User: The target is a PucR C-terminal helix-turn-helix domain-containing protein from an unclassified Streptomyces: MRWAETAVQLIKKDLLPQGEVLHCTERVEELVLLPAQELIDASARRCLAPLDGLSPTQSRRLAETLLAWIETPGGAPEVAARLGVHPQTARYRLRQIRELWGDAIDEPDQRFEMLLVLRAQRLRGDLAPAQD

The starting design is a 92-residue minibinder: SVIEELVEKVIEIMIEAVEEGEDVDEIVDLLVEEFLNKLKKNGIDIDVFFEELVDQFAEEVDDNDDKLVDLLEMFFEKFSIEEKEEEEEEEE

The predicted pose of the binder on its target:
């Protein structure tokens, strides 16, 4: 049963005249990524495998930093600002990321897959926003 | 070099503090006060000091040591706050 697709279609048809339609279009990422958790987890096991040797705390910090780096067009200072941390903290974490993945973090297709996985993890609560 | 020796000392103090179960916040405050003064007295570029600290820390400290990594990151943050406060006072 394609219940997720059916739910989305029902919302669009019933809510099209007003804010209900705008709610659906504002939640495209959630509606696409959250139903695909099994596929996301399989992808994460491959593209985030280098984190497997770290503690849960350090793994989460590096995953959050990797996501910020992919989302940010600048360098370590801009990543630091997005995370709400000191630039040298961002440099330390980005150094660890580079040691773990090497040049793979520069490959566009790899970055896109990482972006999808990390975004899905943040949406489901596995990755928290860095600061308030 | 003087920079390398100061960095080795910072890391040594951090390691000992965590091993002895000392309060992380108190140790960071003491480290910032002591080493900000030492860097100024020796004319050492803070950015160069921080780069050496990151390099040695990454080589000597296990990435999984949550408390030591917390100390390092707090040290950077509090050091930067104290430096900015002193710069603002000097502009007066």

Where do they meet?

Expert: Binder helices 3 and 4 and their connecting loop face two target stretches, G53 to L62 and V85 to Q96. Every structure and outcome here is computed rather than measured. Each mutant is compared with the incumbent, the best design so far.

User: What do the binder mutations D66→F and V69→A do to binding?

Expert: Predicted binding weakens. F66 rests against target S55 and Q58 but gives up aspartate's hydrogen bonds to them and T57, while A69 no longer reaches Q58. New contacts with target R91 apparently cannot compensate.

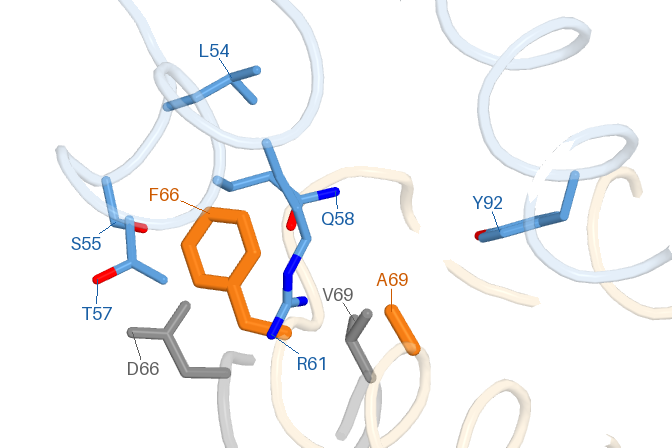
D66→F and V69→A near target S55, T57 and Q58, with old side chains gray, new ones orange and target residues blue. Dashes in these pictures mark polar contacts in a single prediction; the description keeps to bonds found in a majority of the models.

User: Is A58→E with V69→D an upgrade or a downgrade?

Expert: A large predicted downgrade, with no reliable bound structure. A58 lay against target R95 and V69 against Q58; burying charges at these nonpolar positions is probably costly.

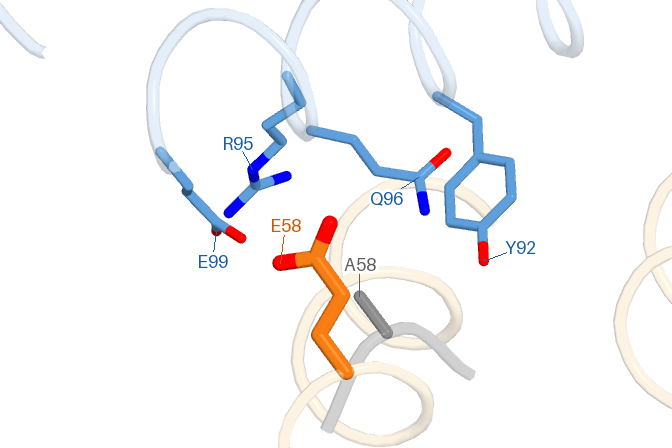
A58→E near target Y92 and R95.

User: Would E5→K with V54→I bind more weakly or more strongly?

Expert: Probably neither; the predictions are roughly equal. Position 5 makes no lasting target contact. I54 keeps valine's contact with target Y92 and adds R91, suggesting room for a larger hydrophobic group. Neither mutation is kept.

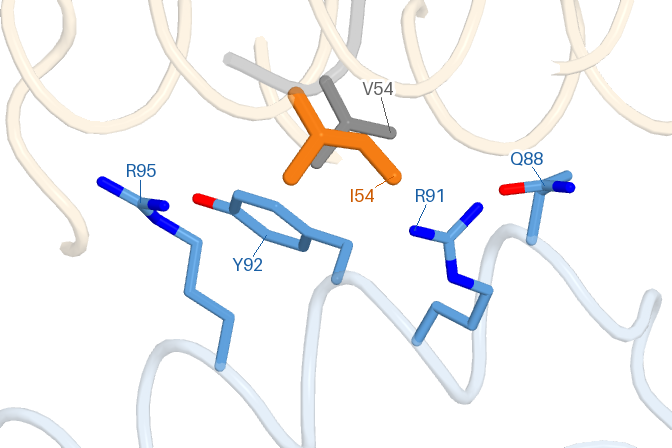
V54→I near target R91 and Y92.

User: How do D23→T and S80→D affect recognition?

Expert: Predicted recognition improves, making this the incumbent. S80 only grazed target H86, whereas D80 hydrogen-bonds to it, and binder E51 and V54 gain contacts with target R91. Position 23 makes no lasting contact, so D80 is the likelier cause, though it is not tested alone.

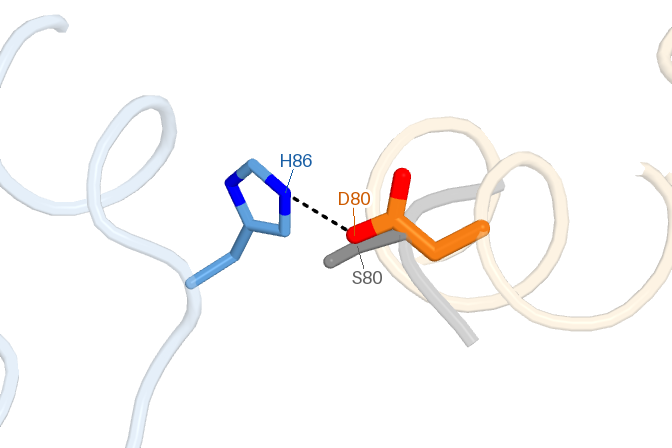
S80→D beside target H86.

User: Does N64→W with F76→K enhance affinity?

Expert: No, predicted affinity falls sharply, and the binder has no dependable placement. N64 hydrogen-bonded to the target backbone at G53 and S55, and F76 packed against target H86 and Q88. Losing either the compact amide or the ring could be responsible.

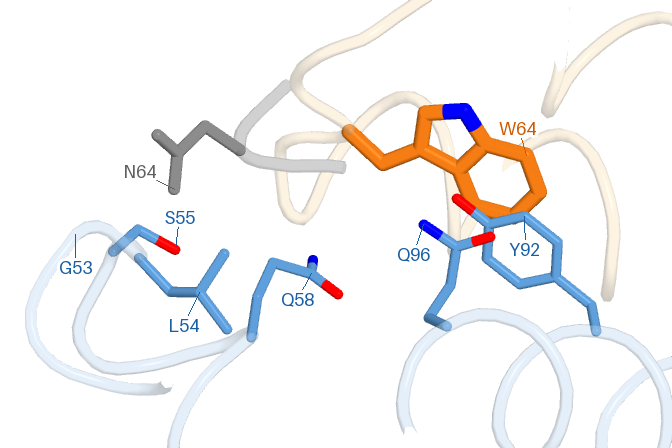
N64→W, laid onto the earlier design's pose, near target G53, L54 and S55.

User: How does F76→W with D80→N rank against the incumbent?

Expert: Far below it in the predictions, without a trustworthy complex. Tryptophan may be too bulky beside target H86 and Q88, and asparagine removes the charge from the group that bonded to H86.

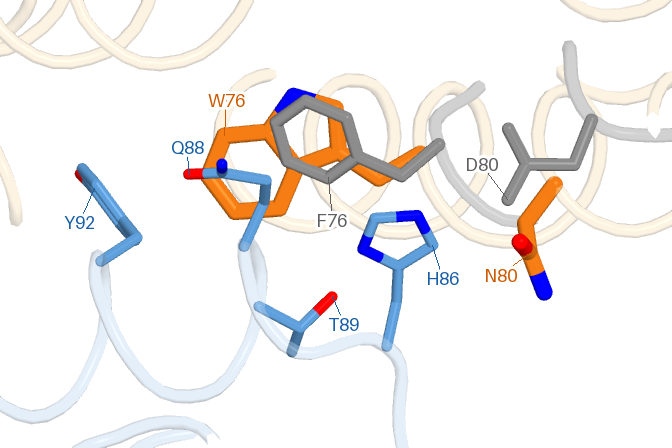
F76→W and D80→N near target H86 and Q88.

User: What consequence do V69→I and E73→R have?

Expert: Predicted binding becomes much weaker, and the arrangement is uncertain. E73 formed salt bridges with target R61 and R93, which would probably repel an arginine. That obscures whether isoleucine fits where V69 touched target Q58 and Y92.

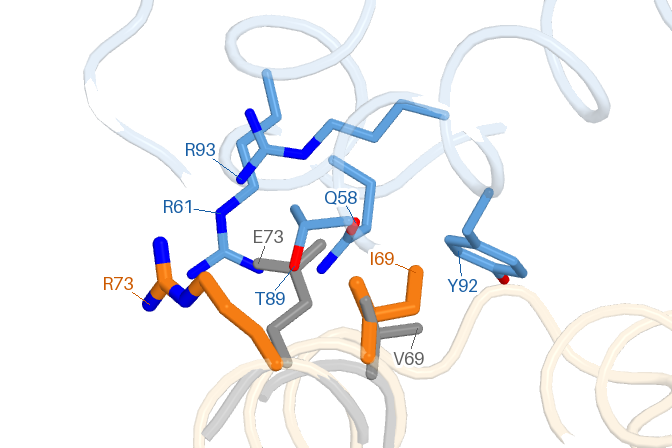
V69→I and E73→R, laid onto the earlier design's pose, near target Q58, R61, Y92 and R93.

User: Upgrade or downgrade for V54→G with F76→M?

Expert: A steep predicted downgrade, with no convincing docking. Glycine removes the side chain that met target R91 and Y92 and may destabilize helix 3. Methionine stays hydrophobic but offers target H86 and Q88 no flat ring.

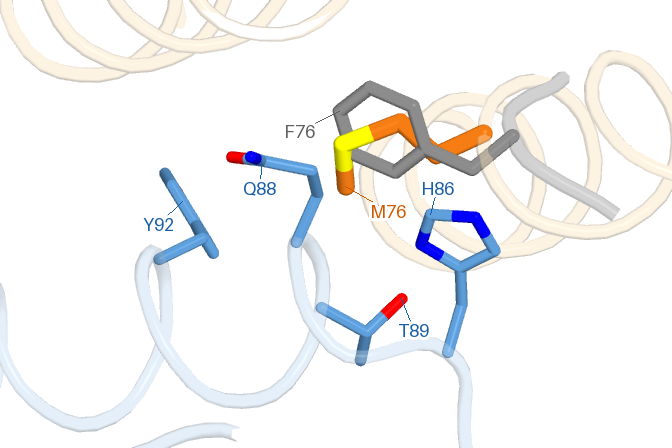
F76→M near target H86 and Q88.

User: Would E73→D with F76→Y bind more weakly or more strongly?

Expert: Much more weakly, by prediction, and no reliable complex emerges. Both changes are conservative, but aspartate may be too short to bridge target R61 and R93, and tyrosine's hydroxyl may fit poorly near target H86 and Q88.

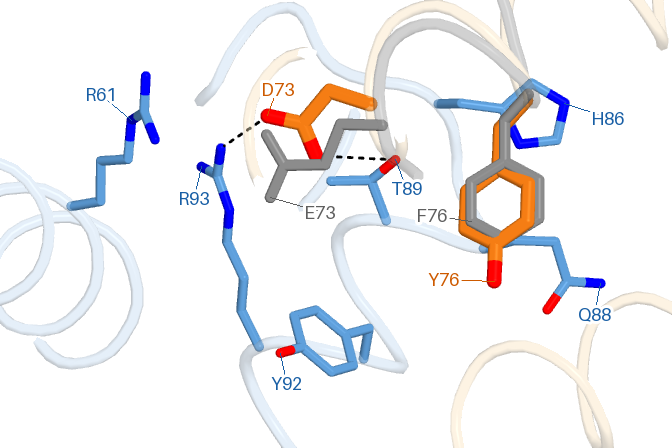
E73→D and F76→Y near target R61, H86, Q88 and R93.

User: What happens to recognition with F57→L and D66→Q?

Expert: Predicted recognition suffers badly, leaving the binder's position unresolved. Leucine removes an aromatic partner of target Y92. Glutamine, longer and neutral, may not reproduce D66's hydrogen bonds to target S55 and Q58.

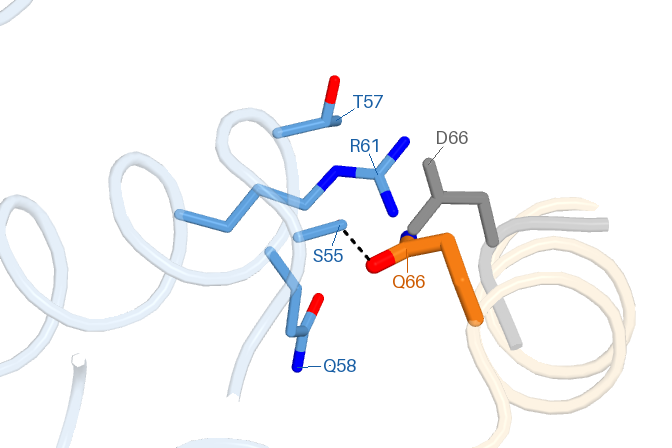
D66→Q near target S55 and Q58.

User: Is affinity enhanced by L72→F with E73→D?

Expert: No, predicted affinity is greatly diminished. F72 still meets target Y92, as leucine did. D73 keeps the salt bridge to target R93 and hydrogen-bonds to T89, but loses R61, supporting the idea that length matters here. The added bulk at 72 could also contribute.

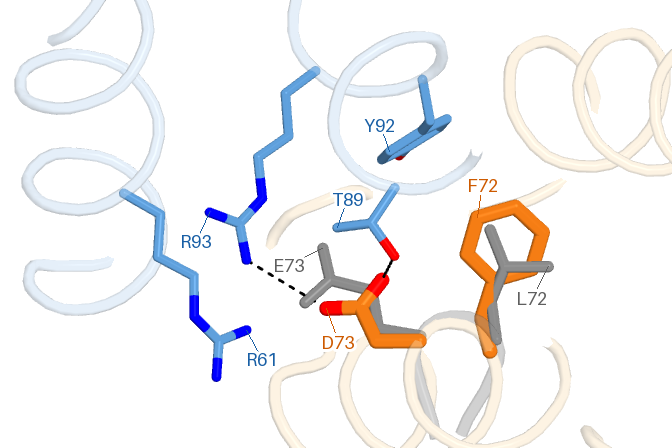
L72→F and E73→D near target R61, T89, Y92 and R93.

User: Where does E51→Y with F57→H rank?

Expert: Far below the incumbent in predicted binding. Y51 keeps the backbone hydrogen bond to target R91 and adds contact with Q88, while H57 stays against target Y92 and hydrogen-bonds to it. Those contacts do not explain the drop. Binder D63 does end up near the like-charged target E99, and histidine is less hydrophobic than phenylalanine.

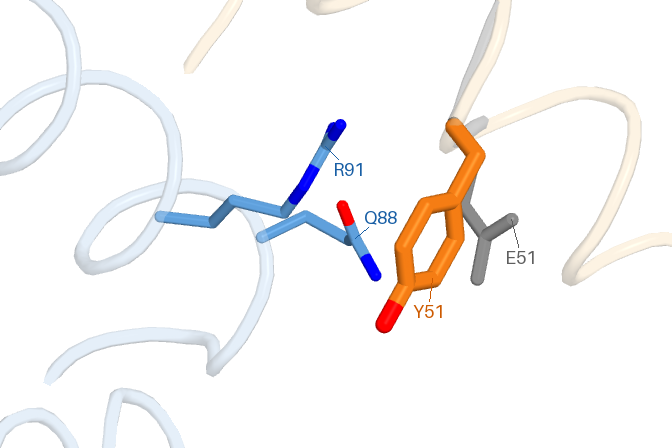
E51→Y near target Q88 and R91.

User: What do D47→E and D63→I do to binding?

Expert: Predicted binding becomes much stronger, and both join D23→T and S80→D in the new incumbent. D47 had no lasting contact, but the longer E47 hydrogen-bonds to target Q88. I63 trades aspartate's hydrogen bond to target Q96 for packing against Q58, L62 and Q96, suggesting that this patch suits a hydrophobic group. Their shares of the gain cannot be separated.

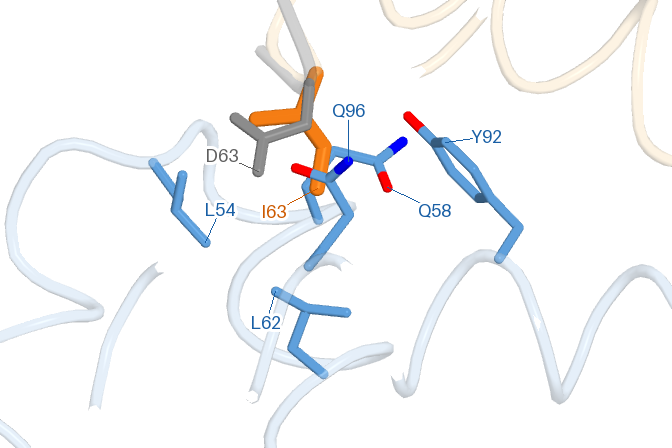
D63→I near target Q58, L62 and Q96.

User: Is N64→Y with L72→V an upgrade or a downgrade?

Expert: A large predicted downgrade. Y64 lies against target G53 and L54 but loses asparagine's bonds to the target backbone, and the shorter V72 loses target Y92. Binder I63 also shifts from target Q58 and L62 to L54, so the loop probably sits differently.

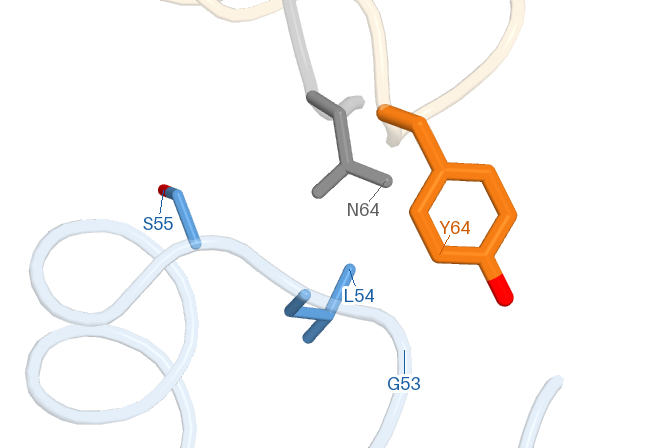
N64→Y near target G53, L54 and S55.

User: Would F50→Y with F76→H be weaker or stronger?

Expert: Much weaker, the predictions say. Both new rings still touch target H86 and Q88, but binder D80 loses its hydrogen bond to H86. This patch may prefer nonpolar rings.

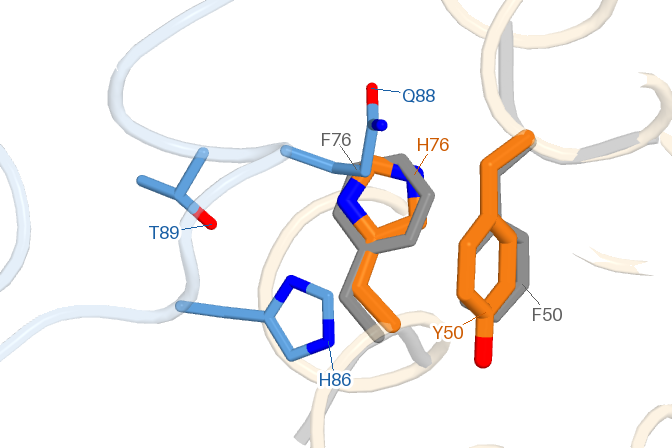
F50→Y and F76→H near target H86 and Q88.

User: How does recognition respond to E51→M and E59→L?

Expert: It looks essentially the same in the predictions, so the incumbent stays. M51 preserves the packing and backbone hydrogen bond with target R91, neither of which needs a charge. L59 gives up a salt bridge to target R95, which appears dispensable.

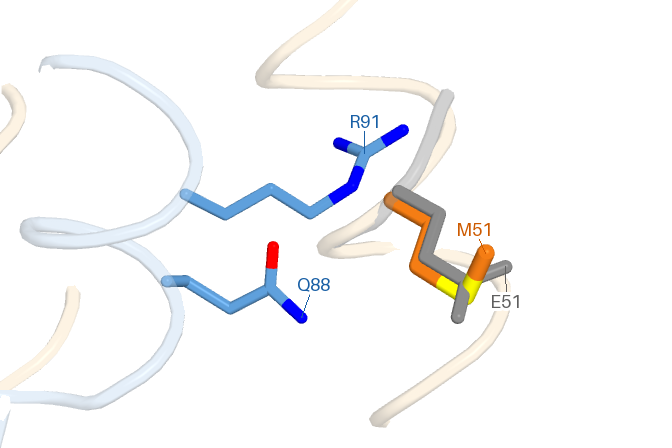
E51→M near target Q88 and R91.

User: Does V69→G with F76→Q enhance affinity?

Expert: No, predicted affinity drops steeply, with no credible bound arrangement. Glycine removes the packing against target Q58 and Y92, and glutamine replaces the ring beside target H86 and Q88. Helix 4 probably loses two hydrophobic supports at once.

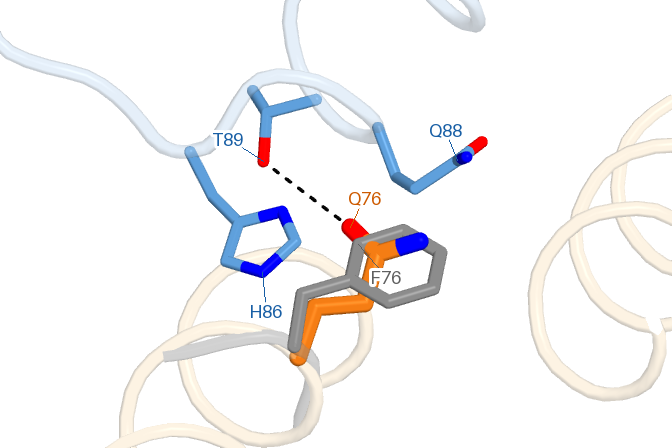
F76→Q near target H86 and Q88.

User: How should D66→E with L72→W be ranked?

Expert: Far below the incumbent, by prediction. E66 keeps the hydrogen bond to target S55 but loses the one to Q58. W72 still touches target Y92, yet binder V69 loses both Q58 and Y92, suggesting that the larger side chains push helix 4 out of place.

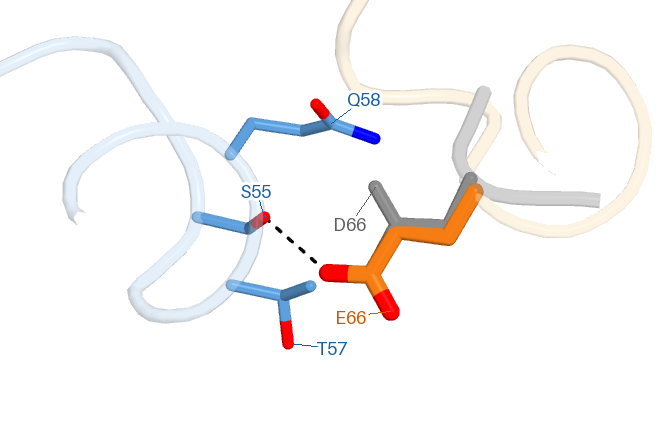
D66→E near target S55, T57 and Q58.

User: Which design is best overall?

Expert: The one carrying D23→T, D47→E, D63→I and S80→D, which has a confidently modelled interface and far better predicted binding than the start: SVIEELVEKVIEIMIEAVEEGETVDEIVDLLVEEFLNKLKKNGIDIEVFFEELVDQFAEEVDINDDKLVDLLEMFFEKFDIEEKEEEEEEEE

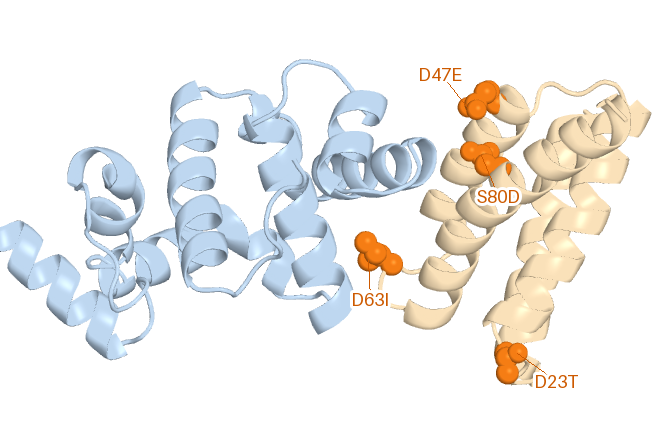
The final complex, with the target pale blue, the binder pale orange and side chains that differ from the start as orange spheres.

User: What does this target want from a binder?

Expert: The predictions favor a closely fitted hydrophobic center. Binder V54, F57, A58, V69 and L72 surround target Y92, F50 and F76 cover target H86 and Q88, and I63 packs by target L62.

Around it, they favor polar groups of the right length: N64 for the target backbone at G53 and S55, D66 for target S55 and Q58, E47 for target Q88 and D80 for target H86. Acidic residues meet the target's arginines, with D55 facing R91 and R95, D70 facing R61, and E73 spanning R61 and R93. Binder positions 51 and 59 seem more forgiving.

They disfavor charges or glycine in the center, shortening or reversing the charge of E73, resizing L72, and replacing N64, D66 or F76. Because mutations always come in pairs here, each single-position preference remains an inference.